# Nanobody mutations against a sterol carrier family protein

The target is a sterol carrier family protein from Rhodobacterales.

Target sequence: MSDVMAEAEAALKAKLADADIGGTVKFDIEGEGAIMVDDGGVRQGDDAADVTLKADADTFREILDGSLNPTAAFMGGKLTVDGDMGLAMKLASELG

Starting nanobody, numbered sequentially along its chain: ELQLVESGGGLVQAGGSLTVSCAASGSNFTILWMGWSRQAPGKERELVAEITSDGTINYADTVKGRFTISRDNAKNTLYLQMNSLKPEDTAMYYCAAMAKGSSATNWEAYWGQGTQVTVSG

Here is the predicted structure of the unmutated complex.
């Protein structure tokens, strides 16, 4: 079960290594757990965040490997966004 | 509930111009992003133009230089000015938005029912 979480954490660390996020983002992986991202780095955790992104593991995997555009995921109903959408859109540009 | 209603579609000759509009109606909504997508028969829906609340605009390469997106915040209306139209621009044009209700924290995707643009010649 932690394999999904460890995989997501590693991918996010690689993608966001030097990114200036400007806030706290939570990745809520349905049925698995949450990953916190801020300017201090990437860690597993389920804390308060400026924005929460929620999707299933397959959707996040596709976003992180570049095969699914995050905006398309949201417009198609595969990704939900709760909170600061501006921060979410900034993060999406860093992942793409 | 936020509703998007497109209008202004029609038949136009190649080389001509047409403007389509999208009226956003509803109270107590914050709209962060709006865009135009199009879908030709047998093809996938394609985003052609988008605008965010901070004024950032992007176009698909297939329409860049010919199409102009704009927004009238006073009327809550999105426009797509289409110039130098080609038969391949023939499609149903859909308005889209990313918005949330004032009392909500989650964002939702909204789509209109579309307006048909047909380019002959």
């Amino acid at each position: 079960m932690s394999d999904v979480m460890a995989e997501a954490e590693a991918a996010l660390k690689a993608k966001l290594a030097d990114a200036d996020i400007g806030g706290t983002v939570k990745f809520d992986i349905e049925g698995e757990g949450a990953i916190m991202v801020d300017d201090g780095g990437v860690r597993q955790g389920d804390d308060a965040a400026d924005v929460t992104l929620k999707a299933d593991a397959d959707t996040f995997r596709e976003i992180l490997d570049g095969s699914l555009n995050p905006t398309a995921a949201f417009m198609g109903g595969k990704l939900t966004v709760d909170g600061d959408m501006g921060l979410a859109m900034k993060l999406a540009s860093e992942l793409g | 509930e936020l509703q998007l209603v497109e209008s202004g579609g029609g038949l136009v000759q190649a080389g001509g111009s047409l403007t389509v509009s999208c009226a956003a109606s509803g109270s107590n909504f914050t709209i962060l992003w709006m865009g135009w997508s199009r879908q030709a028969p047998g093809k996938e829906r394609e985003l052609v133009a988008e605008i965010t609340s901070d004024g950032t605009i992007n176009y698909a390469d297939t329409v860049k230089g010919r199409f102009t997106i704009s927004r009238d915040n006073a009327k809550n209306t999105l426009y797509l000015q289409m110039n130098s139209l080609k038969p391949e621009d023939t499609a149903m044009y859909y308005c889209a938005a990313m918005a949330k209700g004032s009392s909500a924290t989650n964002w939702e995707a909204y789509w209109g029912q579309g307006t048909q643009v047909t380019v002959s010649g």

All structures and binding changes here are computed predictions, not measurements.

## L32W

Problem: Is predicted binding lower or higher after the nanobody mutation L32W?

Solution: Higher. In CDR1, leucine rests against target M85 and M89. Tryptophan keeps these contacts and also reaches target G86, which may explain the gain. This candidate becomes the parent sequence.

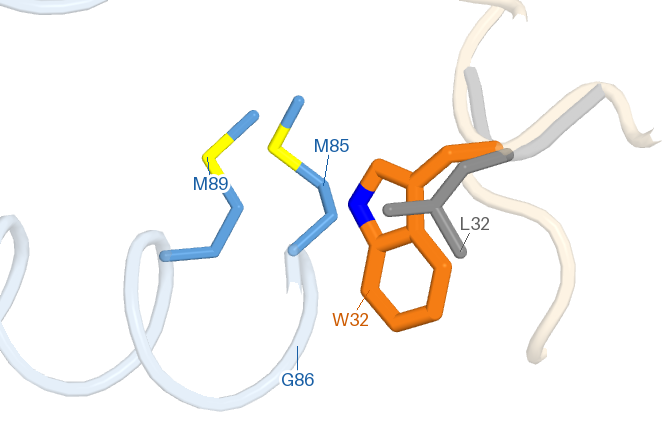
L32W beside target M85, G86 and M89, with the old side chain gray, the new one orange and target residues blue. The close-ups each come from a single predicted structure, whose polar contacts are dashed; only those that persist from model to model count as bonds in the text.

## W32S and A109F

Problem: In the model, do W32S and A109F tighten or loosen the complex?

Solution: They loosen it greatly, leaving no reliable pose. In the parent sequence, W32 covers target M85, G86 and M89, while A109 in CDR3 meets target F74 and M75. Serine may sacrifice packing, or phenylalanine may crowd the interface. Neither is kept.

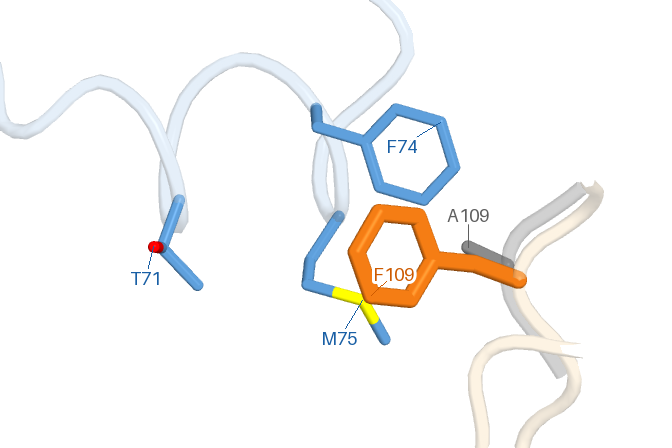
A109F overlaid on the parent pose, with target T71, F74 and M75.

## A109P

Problem: Before I order A109P, is it predicted to hurt binding?

Solution: No, it helps in the model. Proline meets target F74 and M75 just as alanine does, so the contacts do not explain the gain. Its ring may stiffen CDR3 in a suitable shape. A109P joins the parent sequence.

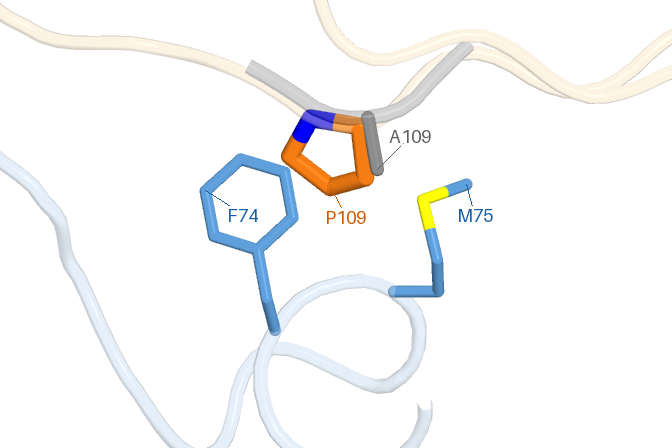
A109P beside target F74 and M75.

## M98V

Problem: What binding outcome is expected from M98V?

Solution: Likely much impaired relative to the parent sequence. M98 in CDR3 spans target T71, F74, M75 and M85, whereas valine reaches only F74. A short, branched side chain seems unable to fill this largely hydrophobic, helical patch. M98 stays.

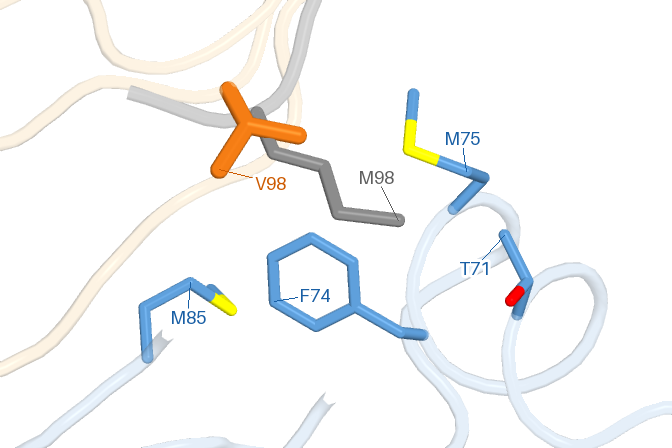
M98V beside target T71, F74, M75 and M85.

## W107E

Problem: Is it true that W107E would leave predicted binding unaffected?

Solution: No, predicted binding drops sharply, and the model cannot place the nanobody with confidence. W107 in CDR3 lies against target F74, V81 and M85 and hydrogen-bonds to the target backbone at V81 and G83. Charged glutamate probably suits this nonpolar site poorly. W107 stays.

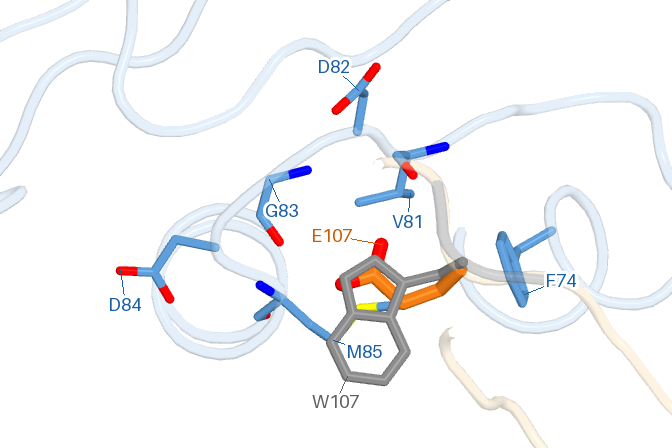
W107E overlaid on the parent pose, with target F74 and V81 through M85.

## W107I

Problem: Is modelled binding lower or higher after W107I?

Solution: Much lower. Isoleucine retains only target M85 from tryptophan's contacts, and the pose shifts. Nanobody W32 loses target M85, and nanobody T105 loses its hydrogen bonds to target D82 and G83. Hydrophobicity alone appears insufficient, and the mutation is dropped.

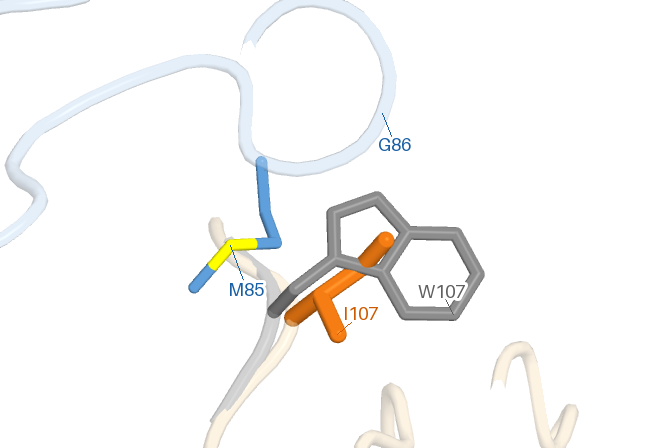
W107I near target M85 and G86, with the parent nanobody overlaid on the new pose.

## T105N

Problem: Does T105N tighten or loosen the computed complex?

Solution: It loosens it. T105 in CDR3 hydrogen-bonds to target D82 and pairs backbone to backbone with target G83. Asparagine keeps only the backbone bond, suggesting that threonine's hydroxyl is better placed for the aspartate. T105 stays.

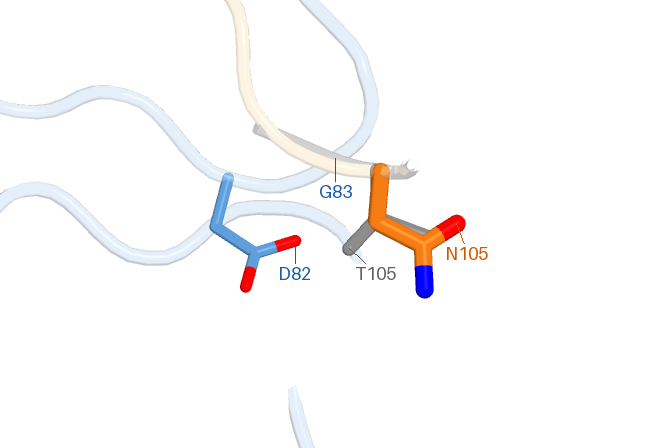
T105N beside target D82 and G83.

## A96I

Problem: Before A96I goes on the order sheet, is it expected to hurt binding?

Solution: Yes, predicted binding suffers. At the base of CDR3, alanine only grazes target M75. Isoleucine presses against it, but nanobody M98 loses its own contact with that residue, so the added bulk may displace a more useful neighbour. A96 stays.

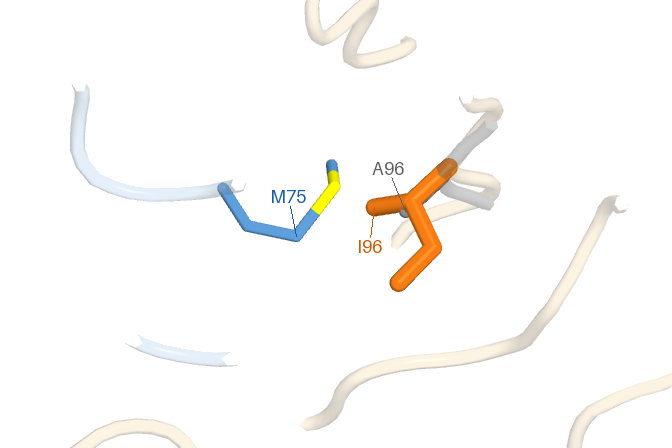
A96I beside target M75.

## E108D

Problem: How is E108D expected to compare with the parent sequence?

Solution: Likely comparable. Either acidic residue at this CDR3 position only brushes target F74, so shortening the side chain presumably costs little. The parent sequence is unchanged.

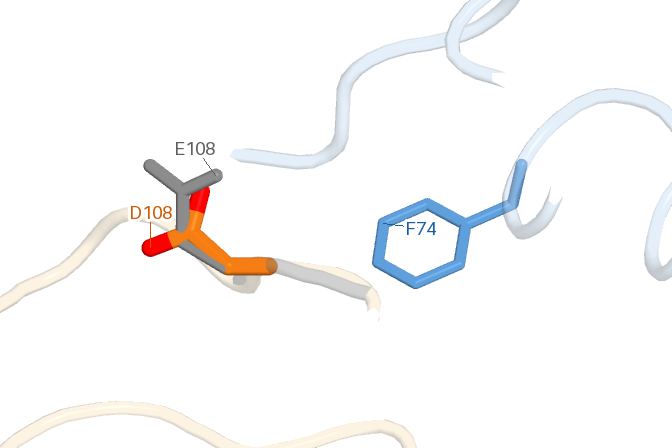
E108D beside target F74.

## W32V and N106I

Problem: Would W32V with N106I leave modelled binding unaffected?

Solution: No, modelled binding rises greatly. Valine keeps target M85 and M89 while giving up G86. In CDR3, N106 only skims target V81 and D82, whereas isoleucine settles against D82. Closer packing along that strand may help, but neither mutation is tested alone. Both enter the parent sequence.

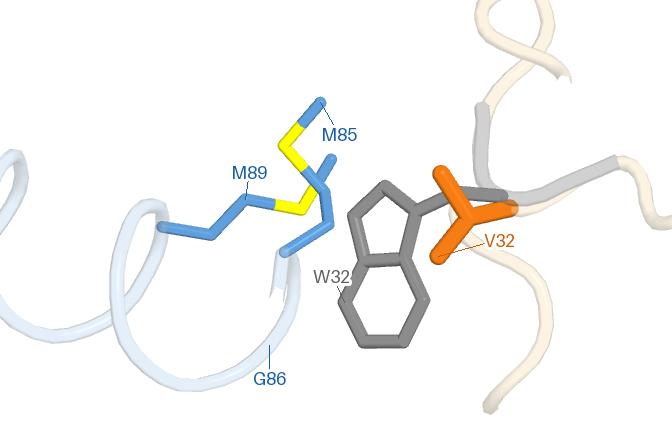
W32V beside target M85, G86 and M89.

## V32A

Problem: Is predicted binding lower or higher after V32A?

Solution: Neither; it is essentially the same. Alanine keeps target M85 and loses M89, suggesting that this parent sequence needs little bulk at position 32. V32 is retained.

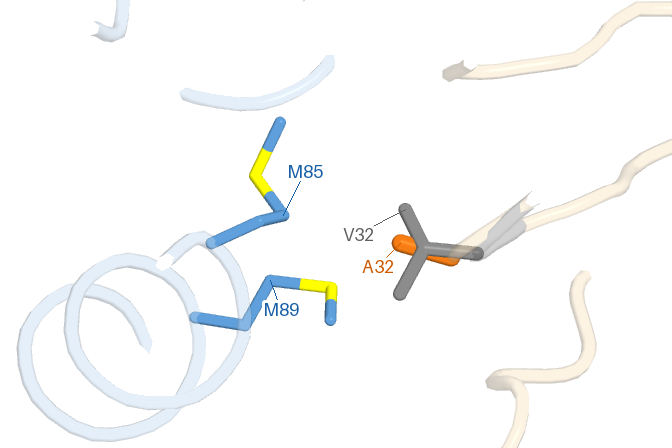
V32A beside target M85 and M89.

## A96W and M98E

Problem: In the model, do A96W and M98E tighten or loosen the complex?

Solution: They loosen it greatly. Tryptophan meets target M75 more fully than alanine, but glutamate keeps only target F74 and M75, losing T71 and M85. Nanobody W33 also loses target T71 and M75. Crowding and charge in a hydrophobic patch could each contribute. The candidate is dropped.

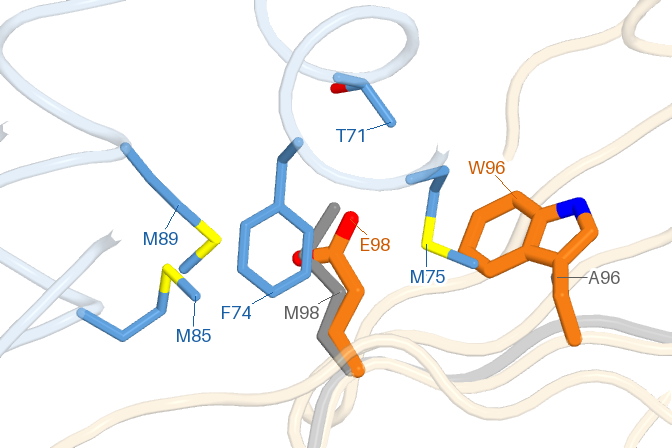
A96W and M98E with target T71, F74, M75, M85 and M89.

## T105N and W107V

Problem: Before I order T105N with W107V, are they predicted to hurt binding?

Solution: Yes, predicted binding suffers badly, and no dependable pose emerges. The original residues hold target F74, V81, D82, G83 and M85. T105N is unfavorable alone, and losing the tryptophan ring probably adds to the damage. Neither is kept.

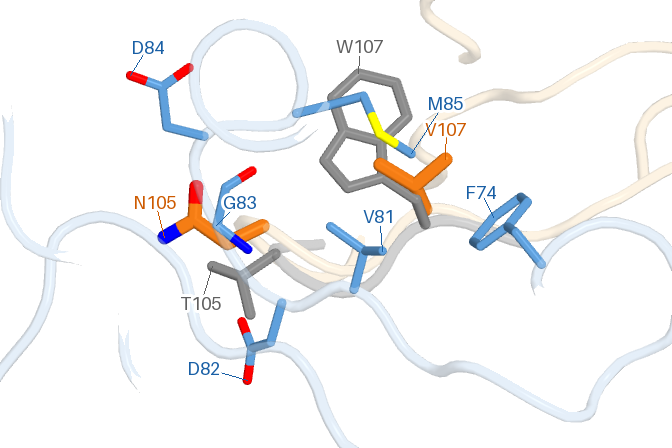
T105N and W107V overlaid on the parent pose, with target F74 and V81 through M85.

## I57T and M98V

Problem: What binding outcome is expected from I57T with M98V?

Solution: Likely much impaired. Position 57 in CDR2 has no consistent target contact with either residue. V98 again keeps target F74 but loses T71, M75 and M85. Nanobody V32 also loses target M89, and nanobody W33 loses target T71. Given its earlier result, M98V could account for the decline. The parent sequence stands.

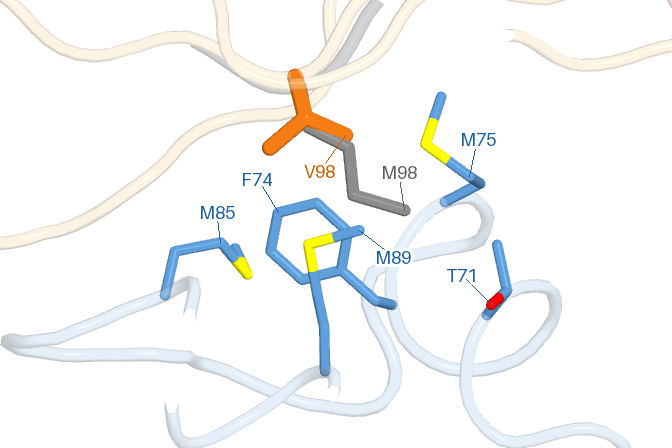
M98V with target T71, F74, M75, M85 and M89.

## V32L and W107Y

Problem: Is it true that V32L with W107Y would leave computed binding unaffected?

Solution: No, computed binding falls steeply. Leucine keeps target M85 but loses M89. Tyrosine retains target F74, M85 and the backbone pairing with V81, but loses the packing against V81 and the hydrogen bond to G83. It may be an incomplete substitute for tryptophan, though V32L could share responsibility. Both are dropped.

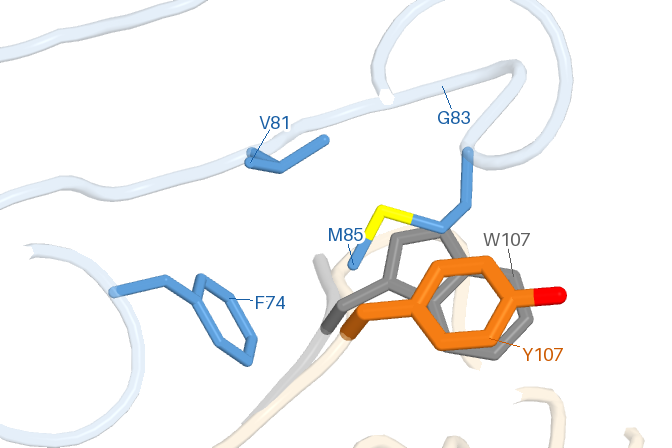
W107Y beside target F74, V81, G83 and M85.

## T105D

Problem: Is predicted binding lower or higher after T105D?

Solution: Much lower. Threonine's hydrogen bonds to target D82 and G83 give way to glancing contact. Repulsion from target D82 may explain why aspartate loses even the backbone bond that neutral asparagine preserves. T105 stays.

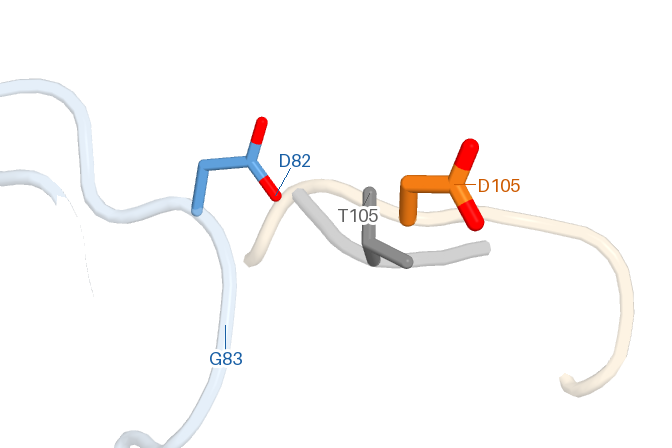
T105D beside target D82 and G83.

## V32W and A97M

Problem: Do V32W and A97M tighten or loosen the modelled complex?

Solution: They loosen it. Tryptophan adds target G86 to valine's contacts, while position 97 in CDR3 still only grazes target M75. Target M89 loses nanobody W33 and gains nanobody M98. That rearrangement may be costly, but the mutations' effects cannot be separated. Neither is kept.

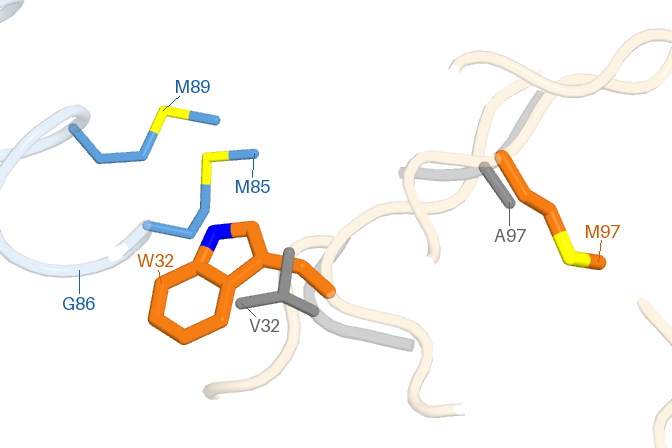
V32W and A97M with target M85, G86 and M89.

## Y110T

Problem: Before Y110T goes on the order sheet, is it expected to hurt binding?

Solution: Yes, predicted binding suffers severely. Either residue makes only faint contact with target M75, although nanobody V32 loses target M89. These contacts hardly explain so large a drop; tyrosine may instead support the shape of CDR3. Y110 stays.

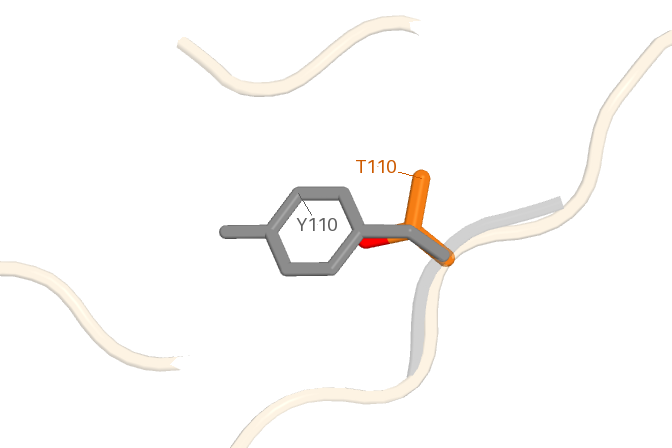
Y110T, with no target residue near enough to draw.

## A97L

Problem: How is A97L expected to compare with the parent sequence?

Solution: Likely impaired. Leucine, like alanine, scarcely reaches target M75, so the contacts offer no explanation. Extra bulk may disturb the base of CDR3, which would also fit the candidate carrying A97M. A97 stays.

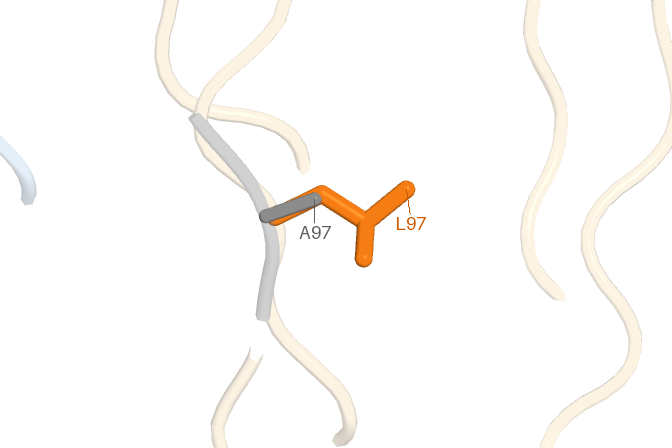
A97L, with no target residue near enough to draw.

## The best design and what the target favors

The best design carries L32V, N106I and A109P. It has a confidently modelled interface and is predicted to bind far better than the starting nanobody.

Final sequence: ELQLVESGGGLVQAGGSLTVSCAASGSNFTIVWMGWSRQAPGKERELVAEITSDGTINYADTVKGRFTISRDNAKNTLYLQMNSLKPEDTAMYYCAAMAKGSSATIWEPYWGQGTQVTVSG

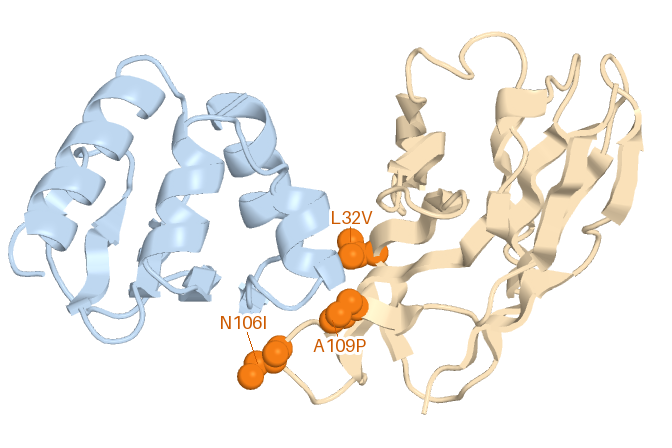
The final complex, with the target pale blue, the nanobody pale orange and side chains that differ from the start as orange spheres.

The predictions favor hydrophobic cover over target F74, M75, M85 and M89, together with hydrogen bonds along target V81 to G83. On the nanobody, this means a long, flexible methionine at 98, tryptophan at 107 for packing and hydrogen bonding, and threonine at 105 facing target D82. Nanobody W33 and W111 also meet target M75, though neither is varied.

Proline is favored at nanobody position 109, and tyrosine at 110. Isoleucine at 106 is favored in combination with valine at 32, where alanine does about as well. The predictions argue against shortening M98, replacing W107, putting negative charge at 105 or adding bulk at 96 and 97.